# Fitting a nanobody to a 3-hydroxyacyl-ACP dehydratase

The surface this nanobody covers is a patch of helices and loops, largely nonpolar with a few polar and charged side chains. It belongs to the 3-hydroxyacyl-ACP dehydratase of a Bacteroidota bacterium, an enzyme of fatty acid synthesis.

Target sequence: MKRISNPKINNEKMLIKGFYKIQKIRSHDSRISASIRLNPDHEVYKGHFPGQPVVPGVIQLQIVKEILEESLGQELHMGKVSSAKYLKIITPEKSGKLQITIDYQKTDEDAYKVNAIIGSGETIFTKVKMILK

Starting nanobody: QVQLQESGGGLVQPGGSLRLSCAASGSSFTVLIMGWYRQVPGKERELVATIDKFGSTKFADSARGRFTISRGNAKNTVYLQMNNLKPEDTAVYYCWSLTLSRALYNTWGQGTQVTVSS

Here is the predicted structure of the unmutated complex.
Amino acid sequence: MKRISNPKINNEKMLIKGFYKIQKIRSHDSRISASIRLNPDHEVYKGHFPGQPVVPGVIQLQIVKEILEESLGQELHMGKVSSAKYLKIITPEKSGKLQITIDYQKTDEDAYKVNAIIGSGETIFTKVKMILK
Amino acid sequence: QVQLQESGGGLVQPGGSLRLSCAASGSSFTVLIMGWYRQVPGKERELVATIDKFGSTKFADSARGRFTISRGNAKNTVYLQMNNLKPEDTAVYYCWSLTLSRALYNTWGQGTQVTVSS
Repeated sequence: MKRISNPKINNEKMLIKGFYKIQKIRSHDSRISASIRLNPDHEVYKGHFPGQPVVPGVIQLQIVKEILEESLGQELHMGKVSSAKYLKIITPEKSGKLQITIDYQKTDEDAYKVNAIIGSGETIFTKVKMILK
Repeated sequence: QVQLQESGGGLVQPGGSLRLSCAASGSSFTVLIMGWYRQVPGKERELVATIDKFGSTKFADSARGRFTISRGNAKNTVYLQMNNLKPEDTAVYYCWSLTLSRALYNTWGQGTQVTVSS
């Protein structure tokens, strides 16, 4: 049985192409662990913010969605964001490697309740609770 | 192919108020962040305020307490309410957005002049 990553599917699922790359992704039961690397030279940082690159909060939510889509092989849409706690600023120069943990459960309404943590080592940058459909 | 259109600039006396509006238009896009930058001739463009699609805001120190930013989600419109204006607020104000379509783009408006006469 061949295990081939389809580059076209990966490009479409990573709508923020060039912003980050998934280095590793593992799925066990309803938990996904992923490591990503940010691109510190992305054009977004010229506008957010000039002289002080910061990963936008909404992009962090989009990355969580894209990682879950990659793991499930399923296209999802962002629904309600129940909680987004941005505990520390993520800068691509200092925090270029991130670890993302996603715990999810399918609901009765054909949606996913998602709890995600974005961190690096012992540092936690962001905690998110949201619905993806 | 997103376009931003600013309005609401003009001439005002010190201590006065202005409200800037910016509308995003185009096809097949999502606006993730909208905001305002300003530029005085001969200086770099500087942040004034931003608001994301979930309502989280950020302000430059010079604007905090005097300016407010709000977003009309249904129309992809952002408003900047500027109160207690000072001569140093004189600048061209540019609407800015971070927009997701097939890729992630910074999009800028054409600018609207705000002049606070001394």

All structures here are computed, and each effect on binding reflects how a structure prediction model rates the interface, with nothing measured. Each variant is built from and compared with the baseline, the best design so far. Mutations are always in the binder, and numbering runs sequentially along each chain, following no antibody scheme.

## CDR3 and the target surface around Glu43

What happens with p.Ala103Leu and p.Asn106Asp together?

In CDR3, Ala103 has no lasting contact, while Asn106 hydrogen-bonds to the backbone of target Glu43. Predicted binding is weaker. Leu103 only grazes target Leu15 and Lys17, and Asp106 loses the hydrogen bond, although binder Leu100 gains target Gln62. Aspartate lacks asparagine's donor group and brings negative charge near a glutamate, a plausible cost, though neither mutation is tested alone.

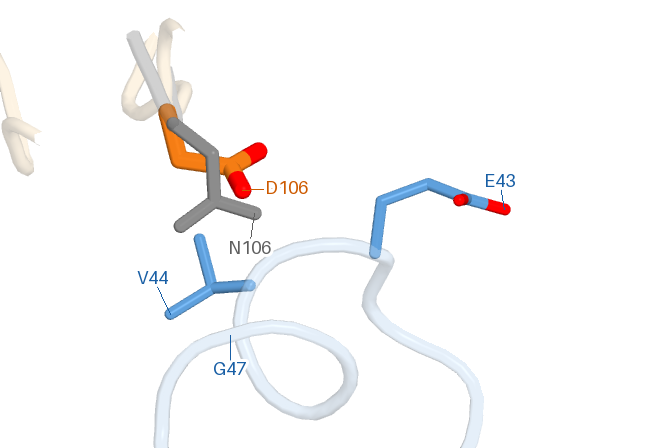
The p.Asn106Asp site with target Glu43, Val44 and Gly47, showing the old side chain in gray, the new in orange and target residues in blue. Here and below, any dashes link polar atoms that lie close in one sampled model; some don't hold up in repeat predictions, and the text doesn't count them.

How does p.Ala103Gly with p.Leu104Phe compare?

Next to the unengaged Ala103, Leu104 rests against target His42, Val44 and Ile59. The variant scores about level with the baseline and is not kept. Gly103 finds no partner, while Phe104 retains leucine's contacts and adds target Ile16, Phe19 and Gln62. The site seems to have room for a ring, but wider contact need not mean a better design.

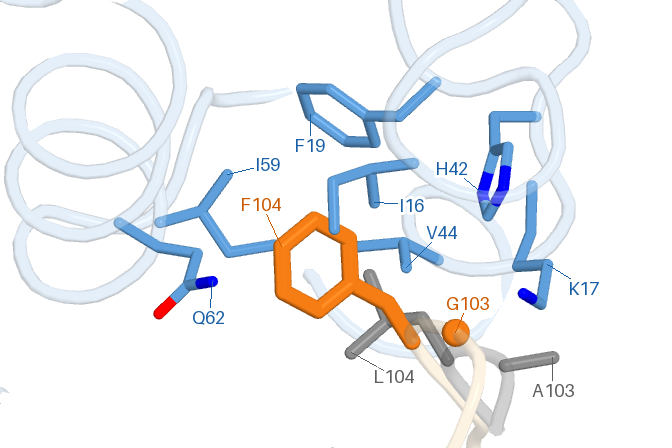
Mutations p.Leu104Phe and p.Ala103Gly with target Ile16, Phe19, His42, Val44, Ile59 and Gln62.

## CDR2 and the nonpolar surfaces it faces

What does p.Lys58Trp do on its own?

Lys58 of CDR2 lies against target Phe49. The modelled interaction gets weaker, so lysine stays. Trp58 makes no stable contact, though binder Leu100 picks up target Ile16. Lysine's flexible hydrocarbon stem may settle on the phenyl ring in a way that a rigid indole cannot.

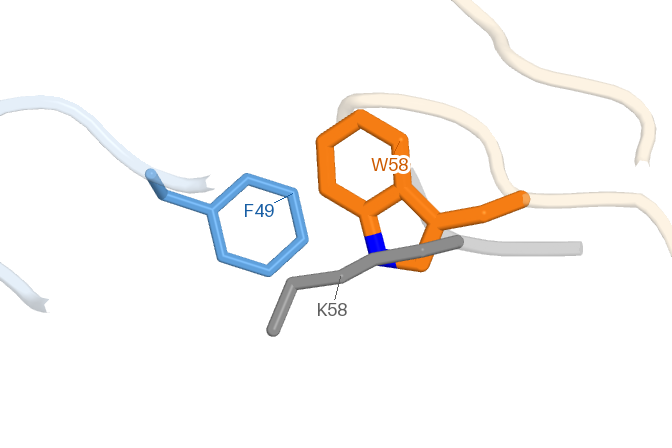
The p.Lys58Trp site with target Phe49.

What follows from p.Phe54Ala plus p.Leu100Gln?

Phe54 in CDR2 covers target Val58, Leu61, Met78 and Val81, and Leu100 in CDR3 meets target Leu15. This variant is expected to be a far weaker binder and is dropped. It cannot be placed reliably on the target, so its contacts are unknown. Removing two hydrophobic side chains at once may be the cause.

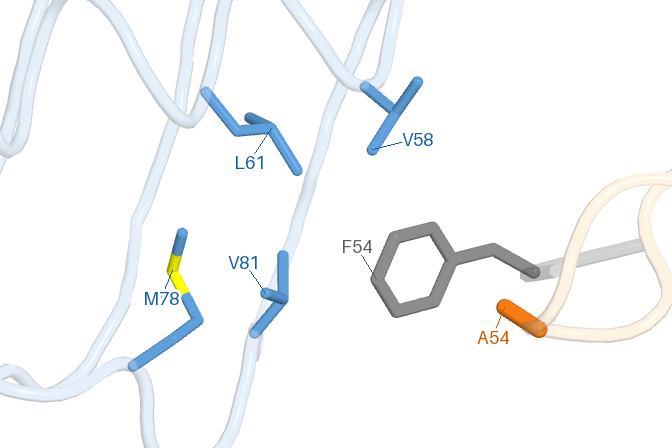
Mutation p.Phe54Ala with target Val58, Leu61, Met78 and Val81.

And if p.Phe54Val is combined with p.Ala103Arg?

Phe54 again starts on that nonpolar patch, and Ala103 has no partner. Predicted binding is stronger, and both mutations enter the baseline. Val54 only brushes target Leu61 and Val81, while Arg103 forms a salt bridge with target Glu43. The charge pair could outweigh the reduced packing, but the two effects are not separated.

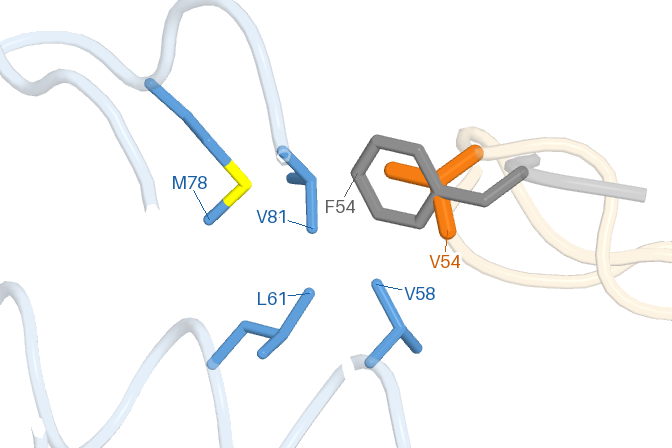
Mutation p.Phe54Val with target Val58, Leu61, Met78 and Val81.

## CDR3 along the target stretch from His42 to His48

Does p.Leu98Ile make a difference?

In the new baseline, Leu98 of CDR3 contacts target Val44 and Ile59. The variant scores above the baseline and replaces it. Ile98 keeps Val44 and trades Ile59 for target His48, while binder Asn106 also settles against Val44. The two side chains match in size and are similarly hydrophobic, so the benefit probably comes from shape, with isoleucine branching nearer the backbone.

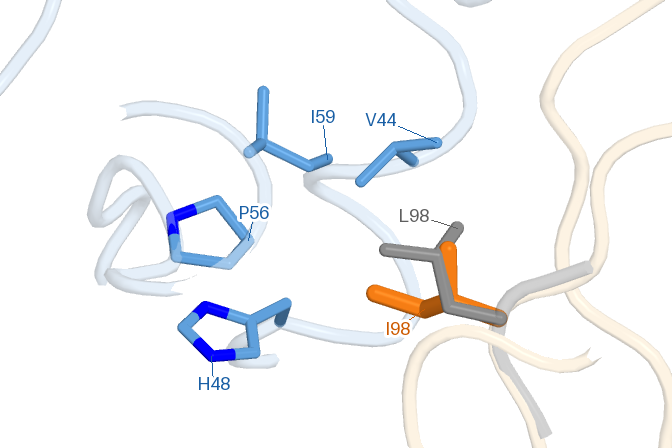
The p.Leu98Ile site among target Val44, His48, Pro56 and Ile59.

What comes of p.Ile98Asp with p.Ser101Phe?

Ile98 sits against target Val44 and His48, whereas Ser101, also in CDR3, has no regular contact. The modelled interaction gets much weaker, and neither mutation is kept. No trustworthy arrangement of the complex emerges. Burying a carboxylate at a hydrophobic site is a likely penalty, though Phe101 may contribute.

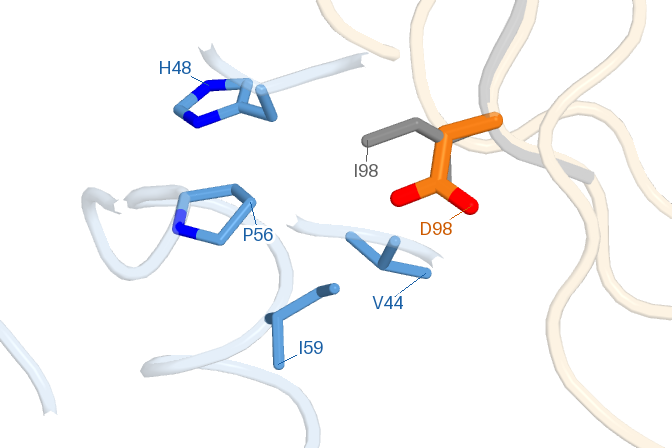
The variant carrying p.Ile98Asp laid onto the earlier design's pose, with target Val44, His48, Pro56 and Ile59.

How do p.Trp96Tyr and p.Asn106Phe fare?

Trp96 of CDR3 lies over target Gly47 and His48, and Asn106 now hydrogen-bonds to the backbone of target Glu43 and Val44. The pair scores below the baseline. Tyr96 keeps only a light touch, and Phe106 leans on Glu43 and Gly47 without those bonds. Binder Ile98 loses target His48, while Leu100 gains target Gln62. Both the smaller ring and the missing amide could matter.

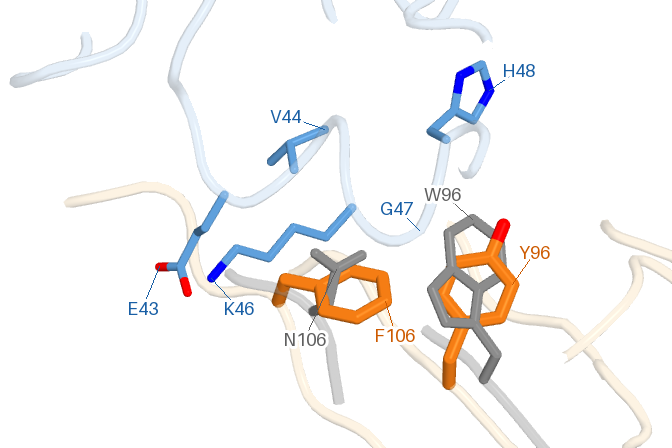
Mutations p.Asn106Phe and p.Trp96Tyr with target Glu43, Val44, Lys46, Gly47 and His48.

What about p.Arg103Asn alongside p.Asn106Tyr?

Arg103 pairs with the side chain of target Glu43, while Asn106 holds the backbone there and at Val44. Predicted binding is far weaker, so the baseline stands. Asn103 merely skims target Met14, and Tyr106 shifts to target Lys46 and Gly47, hydrogen-bonding to the latter's backbone. That bond apparently cannot replace the polar links lost around Glu43.

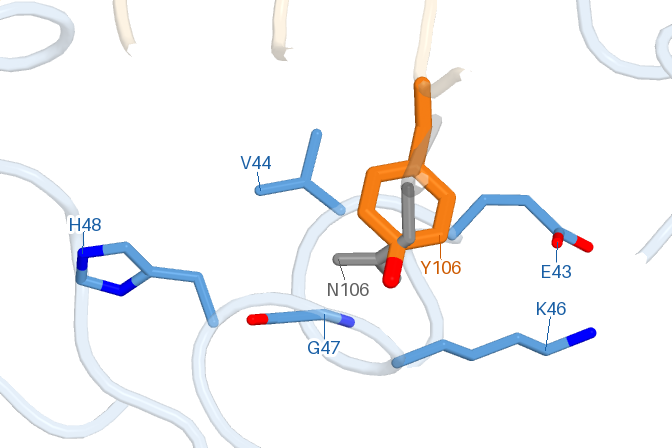
The p.Asn106Tyr site with target Glu43, Val44, Lys46, Gly47 and His48.

What is the effect of p.Leu104Ser alone?

In this baseline, Leu104 nestles among target Ile16, Phe19, His42, Val44 and Ile59. The variant is expected to be a weaker binder, and leucine remains. Ser104 has only faint contact with target Glu43, and binder Arg103 loses its salt bridge. New contacts from binder Leu32, Leu100 and Tyr105 do not compensate. Leucine probably both fills a hydrophobic site and positions the loop.

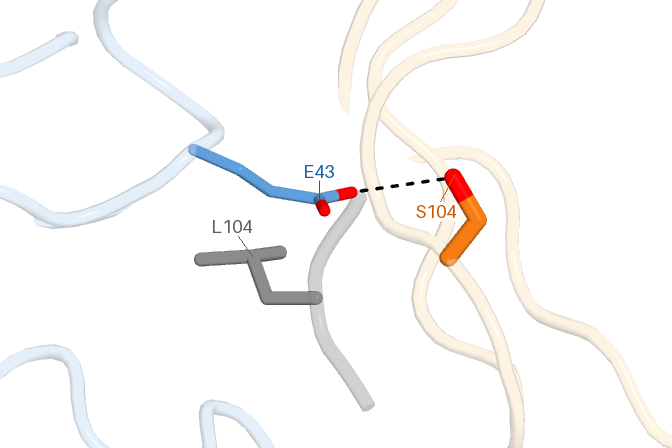
Mutation p.Leu104Ser with target Glu43, the old binder laid onto the new pose.

## CDR1 and positions across the neighbouring loops

Where do p.Val31Ala and p.Thr57Met lead?

Neither Val31 in CDR1 nor Thr57 in CDR2 touches the target consistently. The modelled interaction gets stronger, and both mutations are carried forward. The new side chains also lack lasting contacts. Elsewhere, binder Tyr105 gains target Glu43, and binder Val54 loses target Leu61. These contacts do not clearly explain the gain, which may come indirectly through loop shape.

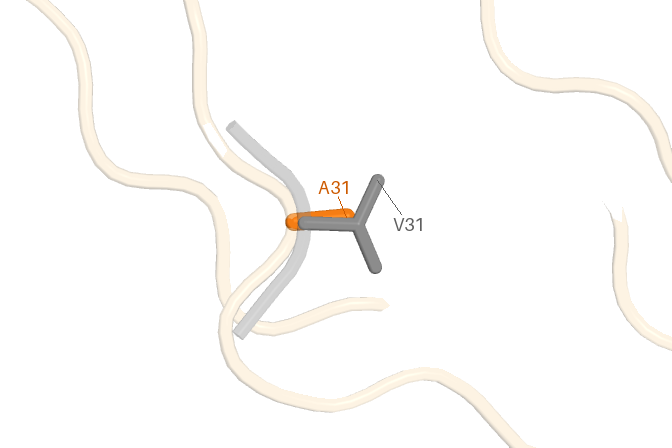
The p.Val31Ala site, with no target residue near enough to be drawn.

What results from p.Ser101Lys and p.Asn106Trp?

Ser101 is unengaged, while Asn106 bonds to the backbone of target Glu43 and Val44. The variant scores far below the baseline. Lys101 finds no partner, and Trp106 lies against target Glu43, Val44 and Lys46 without the hydrogen bonds. Binder Tyr37, Lys58 and Tyr105 lose their packing with target Pro50, Phe49 and Glu43, respectively. The bulky indole may be nudging the binder out of place.

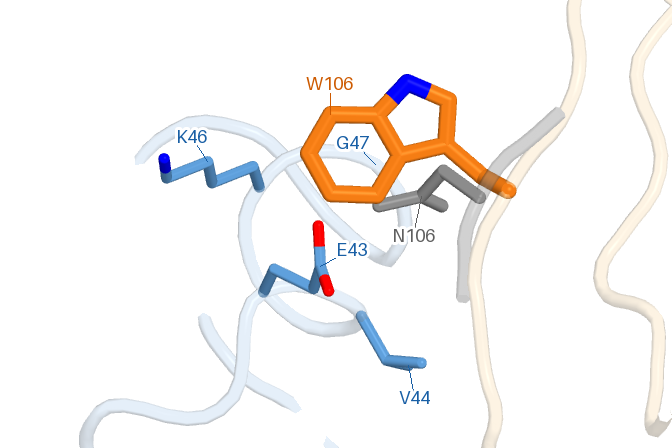
Mutation p.Asn106Trp with target Glu43, Val44, Lys46 and Gly47.

How does the design respond to p.Leu32Ile with p.Ser101Asn?

Leu32 of CDR1 lightly touches target Val58 and Ile59, and Ser101 has no stable contact. Predicted binding is weaker, and the pair is set aside. Ile32 presses on Val58, Asn101 stays unengaged, and binder Leu104 loses target His42. A small shift of CDR3 is a possible reason, and either mutation could cause it.

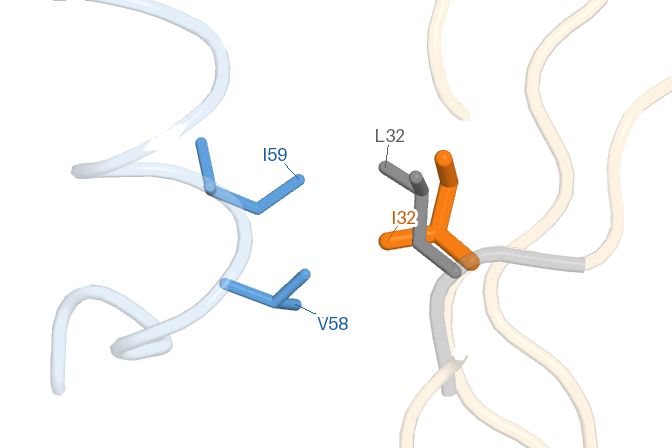
The p.Leu32Ile site with target Val58 and Ile59.

What do p.Val54Tyr and p.Arg102Asp do together?

Val54 contacts target Val81, and Arg102 of CDR3 grazes target Lys17. Predicted binding is essentially unchanged, so the baseline stays. Tyr54 spans target Val58, Leu61, Met78 and Val81, as phenylalanine does in the starting design. Asp102 brushes target Leu15, and binder Tyr105 loses target Glu43. Either covering this patch adds little, or the second mutation offsets it.

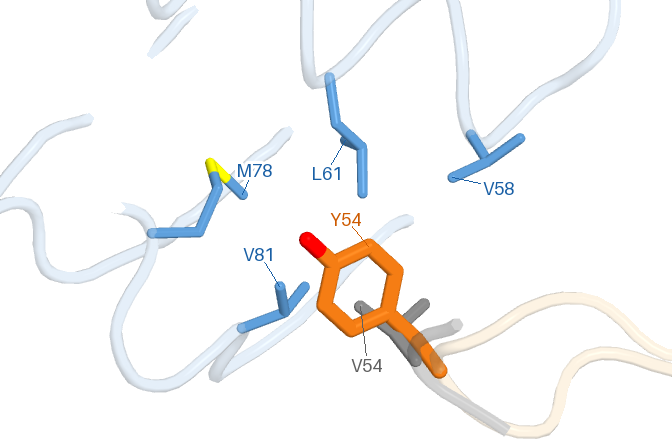
Mutation p.Val54Tyr with target Val58, Leu61, Met78 and Val81.

How does p.Leu32Arg fare by itself?

Leu32 has only glancing contact with target Val58 and Ile59. The variant is expected to be a much weaker binder and is not kept. Arg32 lies against Ile59 and even hydrogen-bonds to target Gln62. Stripping water from a charged group beside this nonpolar surface probably costs more than the bond returns.

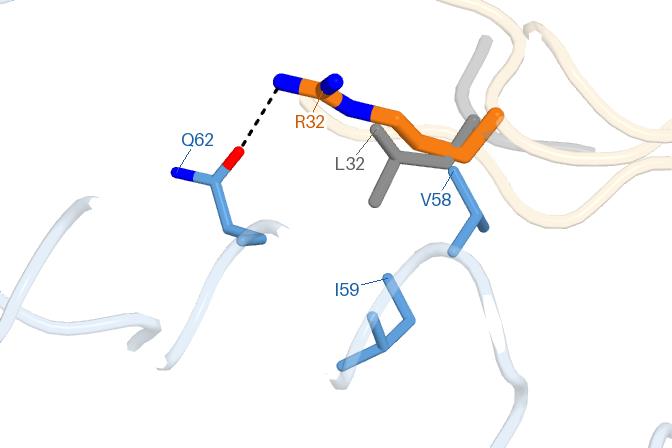
The p.Leu32Arg site with target Val58, Ile59 and Gln62.

And what of p.Leu32Phe with p.Ser101Thr?

Leu32 again skims target Val58 and Ile59, and Ser101 has no partner. The modelled interaction stays about the same, and neither mutation is adopted. Phe32 rests on target Val58, Ile59 and Gln62, while Thr101 just reaches target Leu15. Position 32 seems to tolerate uncharged bulk better than a positive charge.

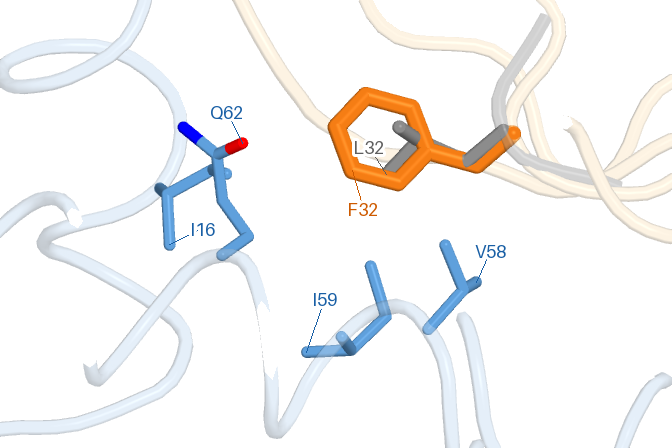
Mutation p.Leu32Phe with target Ile16, Val58, Ile59 and Gln62.

## The whole interface

The best design carries p.Val31Ala, p.Phe54Val, p.Thr57Met, p.Leu98Ile and p.Ala103Arg. Its predicted binding is far stronger than that of the starting nanobody, and its interface is modelled with confidence.

Final sequence: QVQLQESGGGLVQPGGSLRLSCAASGSSFTALIMGWYRQVPGKERELVATIDKVGSMKFADSARGRFTISRGNAKNTVYLQMNNLKPEDTAVYYCWSITLSRRLYNTWGQGTQVTVSS

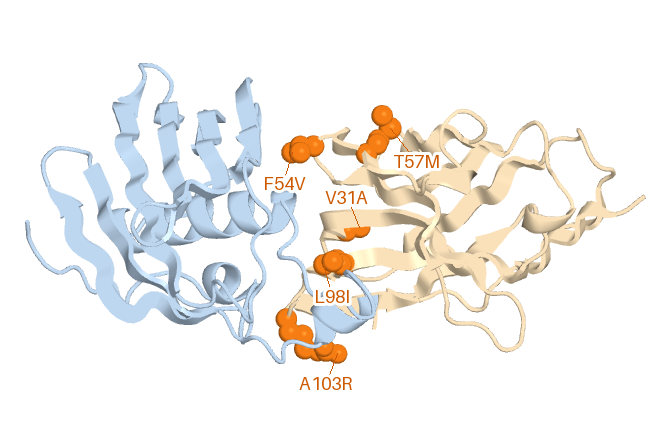
The final complex, with the target in pale blue, the binder in pale orange and side chains that differ from the start as orange spheres.

The predictions favor a CDR3 that combines hydrophobic fit with well-placed polar groups. That means isoleucine at 98 against target Val44 and His48, and leucine or perhaps phenylalanine at 104. Arginine at 103 pairs with target Glu43, asparagine at 106 bonds to the adjoining backbone, and tryptophan at 96 covers target Gly47 and His48, although the evidence for these three comes from paired mutations.

Outside CDR3, lysine is preferred to tryptophan at binder position 58, and position 54 can do without a ring when it holds valine. Ala31 and Met57 are favored as a pair, for unclear reasons. Binder Ile33, Tyr37 and Leu47 contact the target in both the starting and final designs but go untested.

The predictions argue against arginine at 32 and serine at 104 and, less directly, against aspartate at 98, aspartate or an aromatic ring at 106, and removing hydrophobic side chains at 54 and 100 together. At this surface, they favor matching chemistry and shape over simply adding contacts.